Changing a minibinder against a DUF7352 protein

The target was a DUF7352 domain-containing protein from Pseudomonadota.

Target sequence: MRIWKFPLVVTDRQSVLMPAGANLLDVQMQGDECCLWALCDEKAPLSTRHLAMYGTGNPMPDNPGKYVATFQMRGGSLVFHAFESPDLTYTGH

Starting binder: RVLIINVSEEGAEVLARQAEELVRVIRREEEDVDDAERVYLLLARPLSDEYFRRLRDAFERAGWSAEQVKEGGRWYLVIERRQ

Modelled complex:
Amino acid sequence: MRIWKFPLVVTDRQSVLMPAGANLLDVQMQGDECCLWALCDEKAPLSTRHLAMYGTGNPMPDNPGKYVATFQMRGGSLVFHAFESPDLTYTGH
Amino acid sequence: RVLIINVSEEGAEVLARQAEELVRVIRREEEDVDDAERVYLLLARPLSDEYFRRLRDAFERAGWSAEQVKEGGRWYLVIERRQ
């Protein structure tokens, strides 16, 4: 088991490739880079995990998935909430 | 269709020896990858020359080219089916 750091894009939806069953720990800004930390079993087979980001005050779907973290940008003027989406996120599907 | 899959450096290094498994996982999760034959893996930082060479060699043995590129201020590993 090891904690890995994954780069993120600040965007509505994205996919992250990680060992299956990884435990998502936190999302934070490190300078200008958005990062996800997860506790990984590096022996587990790889799978994709799907994240969604919502700004404070924006409409939420009925089932936004599992909460992961809240992070801030630009000195706190932008605040986002990351969730693991229950649905697969595909561009074009 | 933009297909960007985020990968830690540790994940890419661990799988350099099993590039075929990484390719299979990508295909299983993203059916359009087979049609496009090219996938962008967003890297936390550029791979060292040693790790990149090991990864490239593993992908080439599996029938894929691999190139580390910088686009729009971000580093990617771009894999492409060679036949």

All the structures and binding outcomes here were computed, not measured.

1. The first candidate combined N6M and V7T. Binder Asn6 had hydrogen-bonded to the target's Gln14 and Pro7 backbone, packed against Pro7 and Val16, and paired backbones with Ser15 and Leu17. Binder Val7 had touched target Leu17. The candidate scored below the starting design, with no reliable placement. Methionine lacks asparagine's hydrogen-bonding amide, a possible cause.

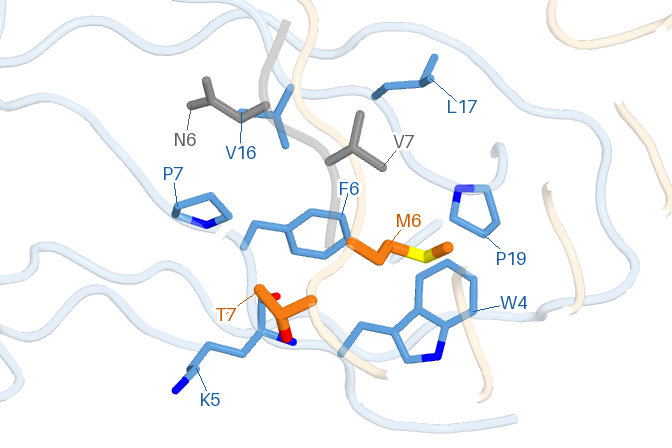
N6M and V7T overlaid on the earlier pose near target Pro7, Val16 and Leu17, with old side chains gray, new ones orange and target residues blue. Each close-up shows one of several predicted models, with close polar atoms joined by dashes; only those that persist from model to model count as bonds in the text.

2. S8D and R74F changed binder Ser8, which lay against target Phe6, and Arg74, which grazed target Leu8 and Val9. Predicted affinity decreased and the pose was uncertain. A charge beside an aromatic ring may have been unwelcome, though either change could be responsible.

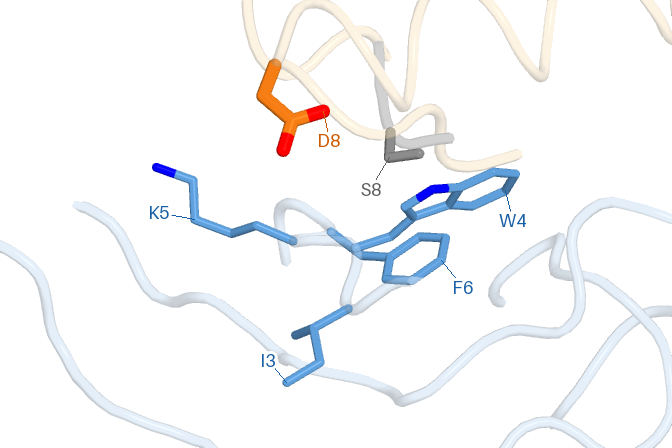
S8D overlaid on the earlier pose near target Trp4 and Phe6.

3. Next came V7R, L22M and E29R. Binder Val7 and Leu22 had rested on target Leu17, and Glu29 had hydrogen-bonded to target Thr48. This candidate scored below the starting design and had no dependable pose. Arginine plausibly suited neither a greasy contact nor a site held by a hydrogen-bond acceptor.

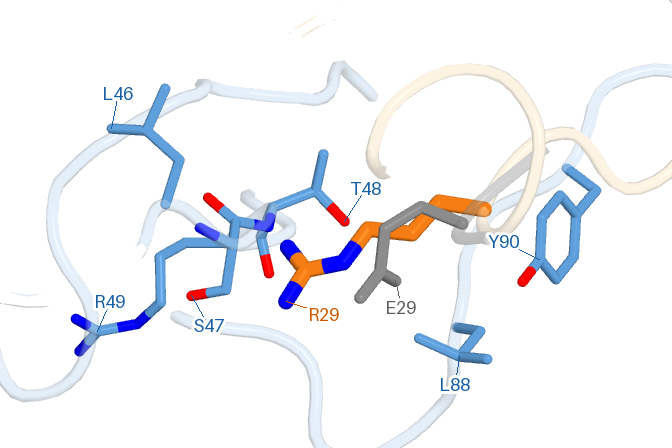
E29R overlaid on the earlier pose near target Thr48 and Arg49.

4. N6L removed the binder amide that bonded to target Pro7 and Gln14, while L15I altered a contact with target Leu46. Predicted affinity decreased, and docking was uncertain. Leucine is close to asparagine in size, so the missing polarity may have mattered.

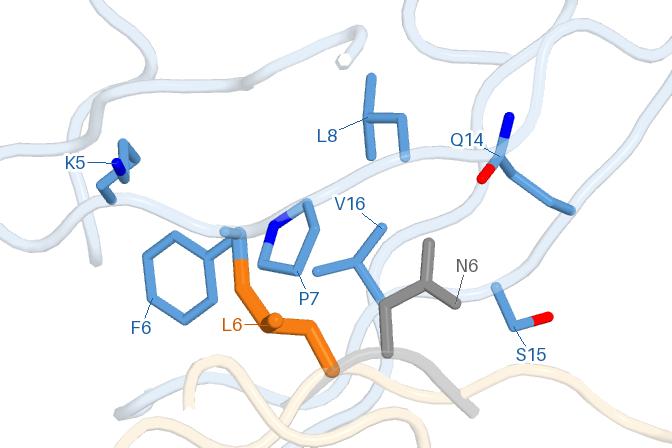
N6L beside target Pro7, Gln14 and Val16.

5. V2A, I5M and R74G came together. Binder Val2 had no lasting contact, Ile5 leaned on target Leu17, and Arg74 brushed target Leu8 and Val9. The candidate scored below the starting design, without a trustworthy pose. Perhaps losing strand-friendly isoleucine or adding flexible glycine loosened the binder's strands.

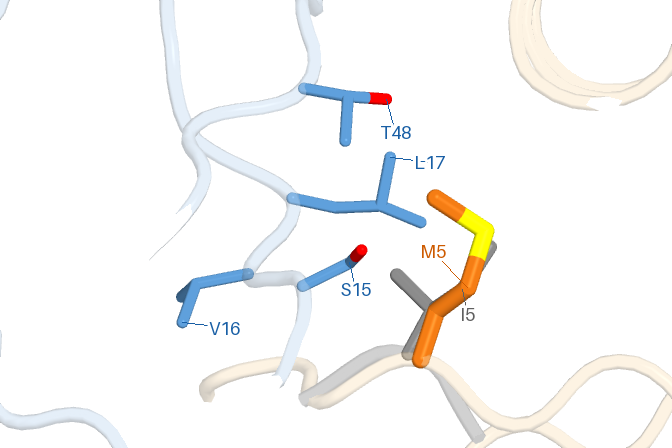
I5M beside target Ser15, Val16 and Leu17.

6. N6F replaced the binder's hydrogen-bonding Asn6 again, and E30I replaced a glutamate that just reached target Ser15. Predicted affinity decreased, with no clear binding mode. Like methionine and leucine, phenylalanine probably could not stand in for the amide.

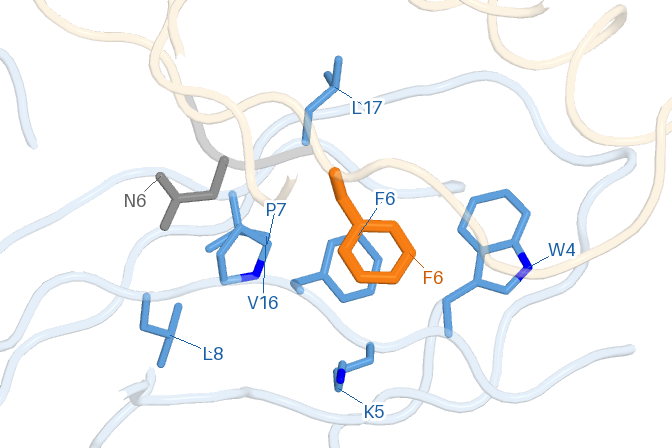
N6F overlaid on the earlier pose near target Pro7 and Val16.

7. L3W and Q18R changed two binder residues with no persistent target contacts. The candidate scored far above the starting design and became the working design. Trp3 stayed uninvolved, but Arg18 hydrogen-bonded to the backbone of target Glu42 and Ala44. Binder Glu10 also gained a bond to the target's Lys5 backbone, and Glu21 bonded to and packed against target Leu46. Arginine's long reach to backbone oxygens offers a likely explanation, although neither change was tested alone.

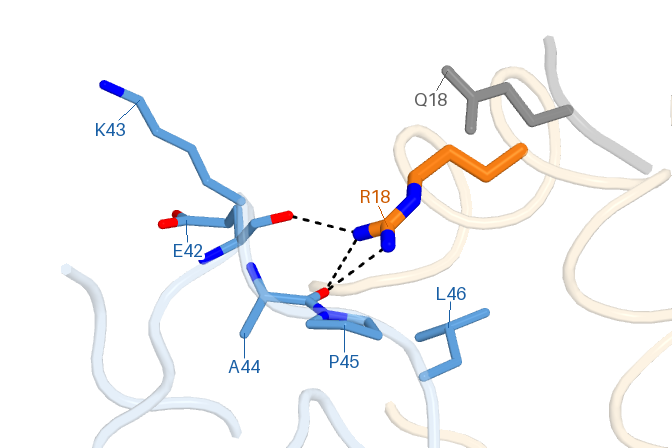
Q18R beside target Glu42 and Ala44.

8. This candidate carried I5Y, E10M and R18T. Binder Ile5 had touched target Ser15 and Leu17, Glu10 had engaged target Trp4 and Lys5, and Arg18 had bonded to target Glu42 and Ala44. Predicted affinity decreased sharply, and no convincing pose emerged. Threonine was probably too short to replace arginine, and methionine could not supply glutamate's hydrogen bond.

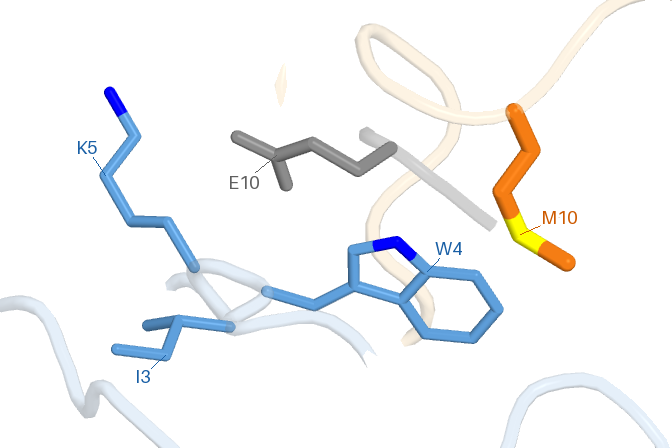
E10M beside target Trp4 and Lys5.

9. R1G changed a binder residue by now without steady contacts, and E21L removed the glutamate bonded to target Leu46. The result scored below the working design. Neither new residue held onto the target, and the bonds from binder Glu10 to target Lys5 and binder Arg18 to target Glu42 disappeared. These combined losses may explain the drop.

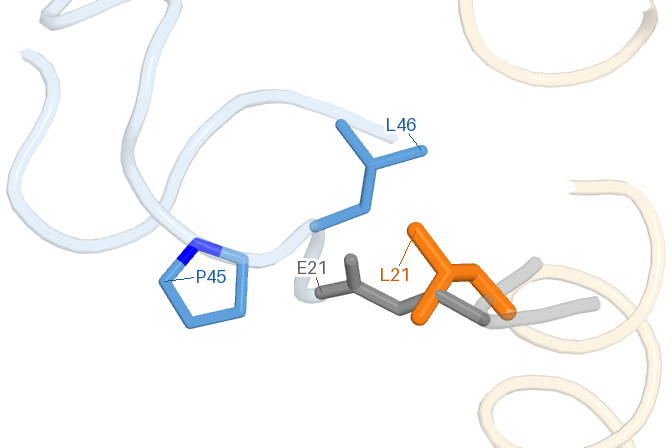
E21L beside target Pro45 and Leu46.

10. N6E, V25I and A44V altered the binder's Asn6 bonding network, Val25 against target Leu46, and Ala44 against target Pro7. Predicted affinity decreased greatly, leaving the placement unresolved. Glutamate is polar but cannot donate a hydrogen bond to a backbone oxygen, which may have been the trouble.

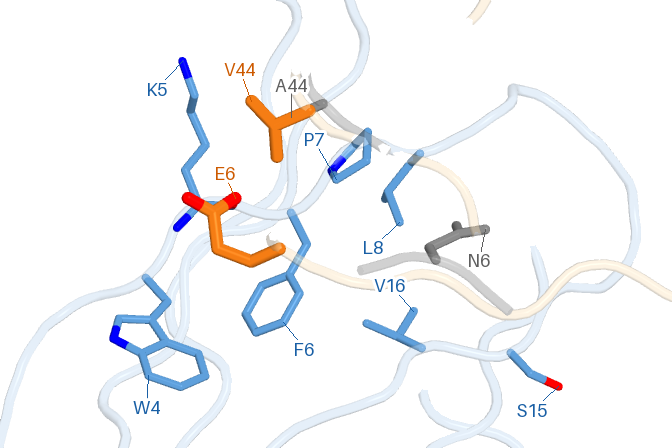
N6E and A44V overlaid on the earlier pose near target Pro7 and Val16.

11. N6V, E10A and D32F replaced binder Asn6, Glu10 (against target Trp4 and Lys5) and Asp32 (faintly touching target Tyr90 and Thr91). The candidate scored below the working design. Val6 only skimmed target Pro7 and Leu17, and Ala10 kept Trp4 but lost the Lys5 bond. Binder Phe32 and Glu29 reached target Leu88, and Glu29 bonded to target Ser15, but these gains apparently did not cover the losses.

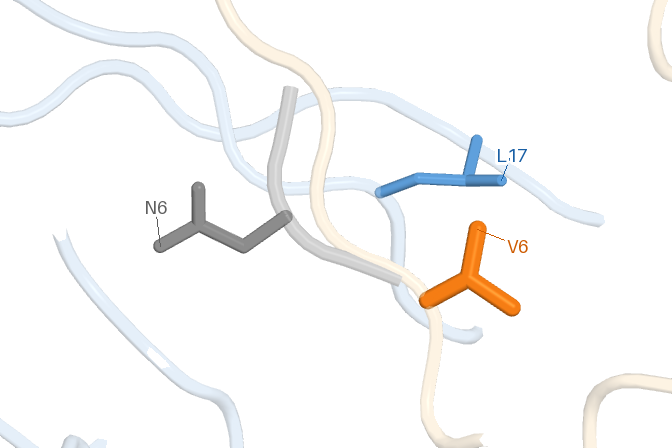
N6V near target Leu17, with the old binder overlaid on the new pose.

12. R18A and E29R changed the binder residues that bonded to target Glu42 and Ala44, and to Thr48, respectively. Predicted affinity decreased steeply, and the complex could not be modelled with confidence. Disturbing both polar anchors at once was the likely cost.

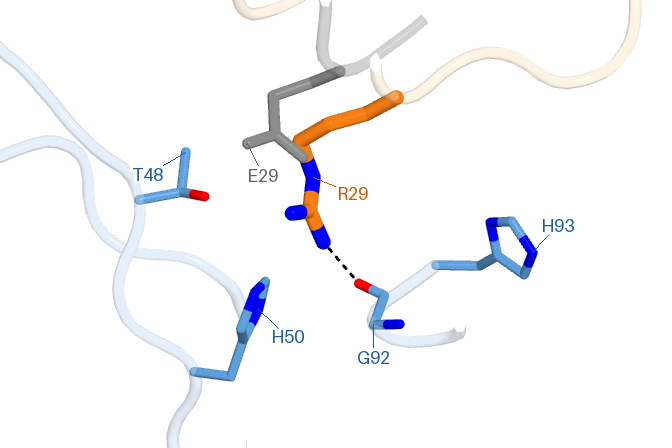
E29R beside target Thr48 and His50.

13. I5K, L15Q and E21R followed. Binder Ile5 and Leu15 had both touched target Leu17, while Glu21 had bonded to target Leu46. This candidate scored far below the working design and lacked a reliable pose. Polar replacements probably gave Leu17 a poor surface to pack against.

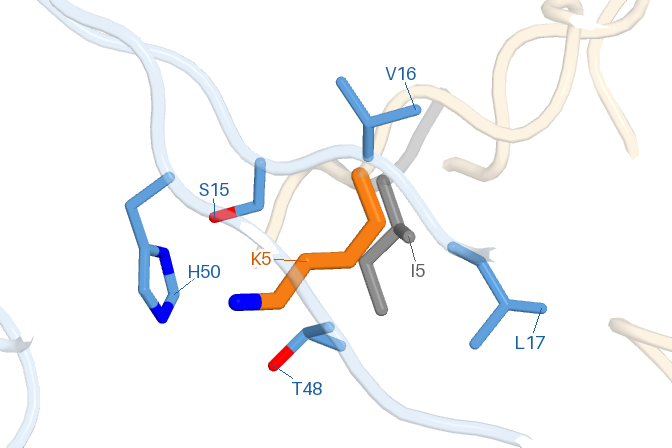
I5K overlaid on the earlier pose near target Ser15 and Leu17.

14. R18E reversed the binder's charge beside target Glu42 and Ala44, and L22F enlarged a residue resting on target Leu17. Predicted affinity decreased markedly, with the pose in doubt. Glutamate could not donate arginine's hydrogen bonds and may have repelled Glu42, while phenylalanine may have crowded Leu17.

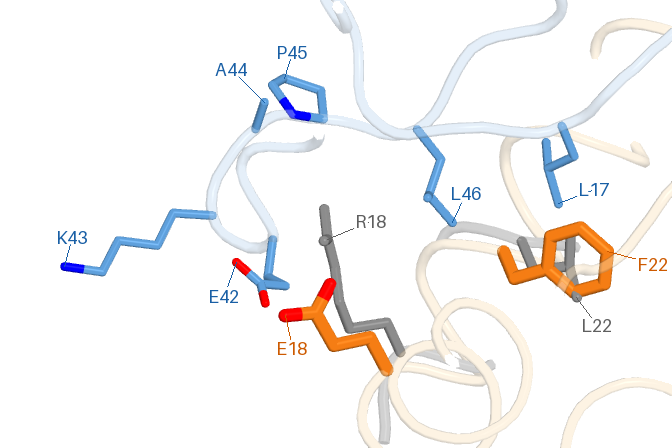
R18E and L22F overlaid on the earlier pose near target Leu17, Glu42 and Ala44.

15. I5A, E29A and D32N changed the binder's contacts with target Ser15 and Leu17, with Thr48, and, more faintly, with Tyr90 and Thr91. The candidate scored far below the working design. Both alanines kept only glancing contact, and Asn32 grazed target Leu88. Binder Glu10 lost its Lys5 bond and Leu15 left Leu17. New packing on target Pro45 and Ser47 seemingly could not compensate.

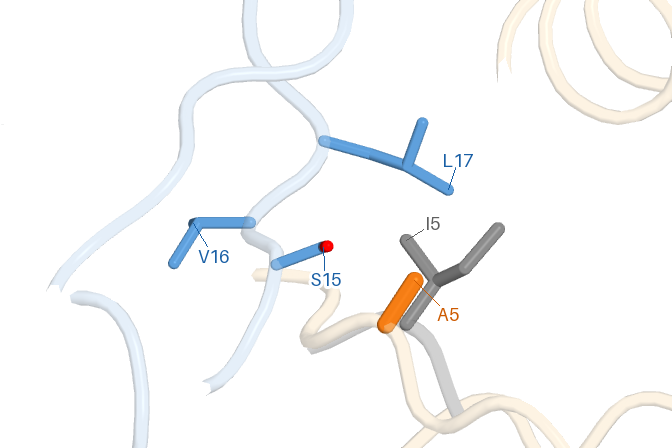
I5A beside target Ser15 and Leu17.

16. R1G and Q83N changed the binder's two ends, neither steadily touching the target, while E10Q changed the residue against target Trp4 and Lys5. Predicted affinity increased, and all three changes joined the working design. Gln10 kept both contacts, suggesting that the charge was dispensable. The ends stayed free and binder Arg74 lost a bond to the target's Leu8 backbone, so the contacts did not explain the gain.

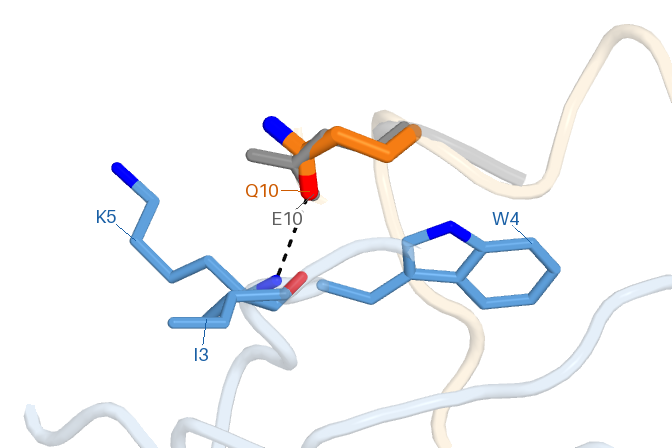
E10Q beside target Trp4 and Lys5.

17. V25I and A44M enlarged binder residues that sat on target Leu46 and Pro7, respectively. The pair scored below the working design. Both kept their partners and Met44 also reached target Lys5, but binder Val14 lost target Glu42 and Leu15 lost target Leu46. The extra bulk may have nudged neighboring contacts apart.

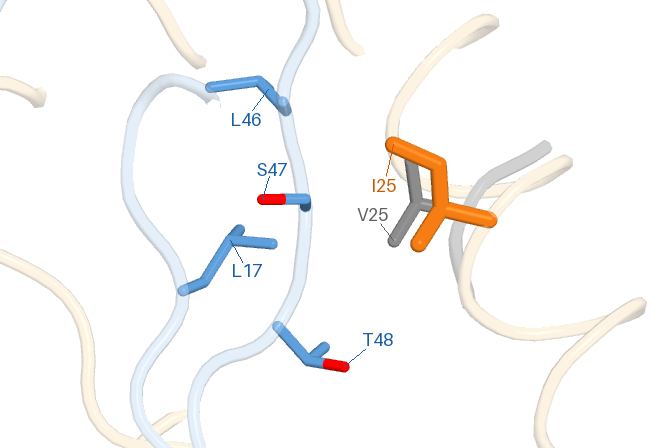
V25I beside target Leu17 and Leu46.

18. G11V added a side chain where binder Gly11 had just brushed target Trp4, and E21L again removed the glutamate bonded to target Leu46. Predicted affinity increased, making this the working design. Val11 packed against target Trp4 and Leu17, while Leu21 scarcely met Leu46. Binder Ile5 lost target Ser15 and Val16, and Ser8 lost Trp4. Since E21L had also appeared in a lower-scoring candidate, valine filling a hydrophobic gap seemed the likelier source of the gain.

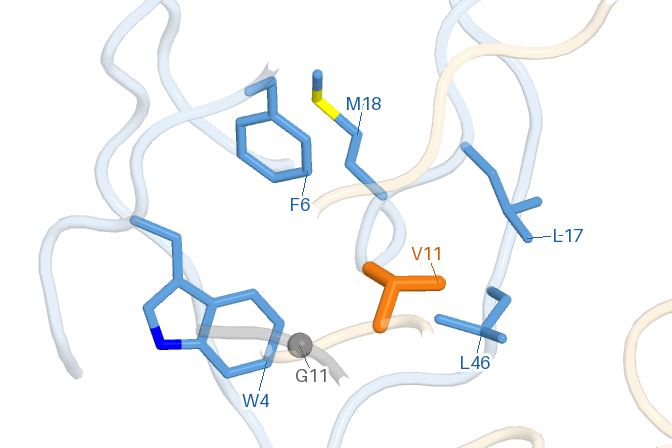
G11V beside target Trp4 and Leu17.

19. I4T changed a binder strand residue that grazed target Ser15, and A44V enlarged the alanine on target Pro7. The candidate scored below the working design, which was retained. Both contacts persisted, leaving the drop unexplained.

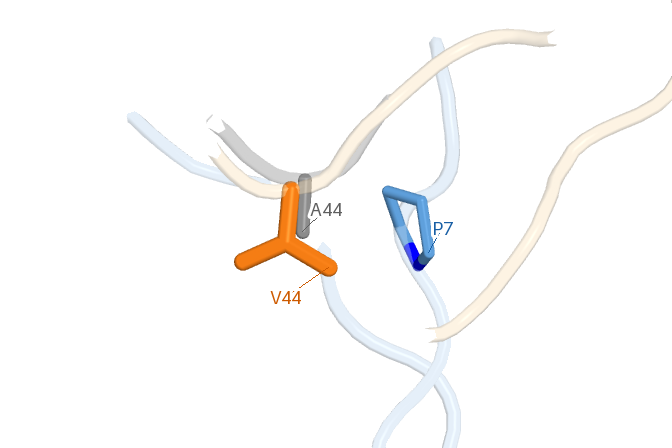
A44V beside target Pro7.

The best design was candidate 18, which scored far above the start and had a confidently predicted interface. It carried R1G, L3W, E10Q, G11V, Q18R, E21L and Q83N.

Final binder: GVWIINVSEQVAEVLARRAELLVRVIRREEEDVDDAERVYLLLARPLSDEYFRRLRDAFERAGWSAEQVKEGGRWYLVIERRN

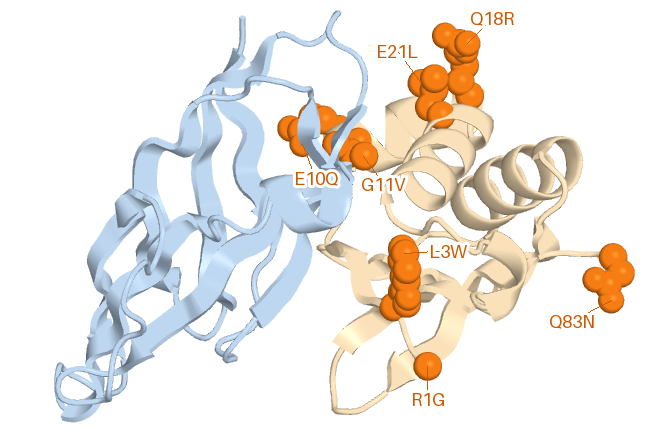
The final complex, with the target pale blue, the binder pale orange and side chains that differ from the start as orange spheres.

Because changes always came in groups, the preferences at single positions remain inferences. The predictions favored asparagine at binder position 6, pairing backbones with target Ser15 and Leu17 and bonding to Pro7 and Gln14. They also favored modest hydrophobic side chains around target Leu17, supplied by binder Ile5, Val11, Leu22 and Val25. Target Trp4 was well served by binder Val11 and Gln10, Phe6 by Ser8, Pro7 by a small Ala44, and Thr48 by a hydrogen-bonding Glu29. Binder Arg74 added packing on target Val9.

Arginine at binder position 18 also looked worth keeping. Every candidate that removed it scored far lower, although its bonds were not among the final model's listed contacts. The predictions argued against replacing binder Asn6, placing charged or aromatic side chains against target Leu17, swapping binder Glu29 for arginine or alanine, and enlarging binder Val25 or Ala44.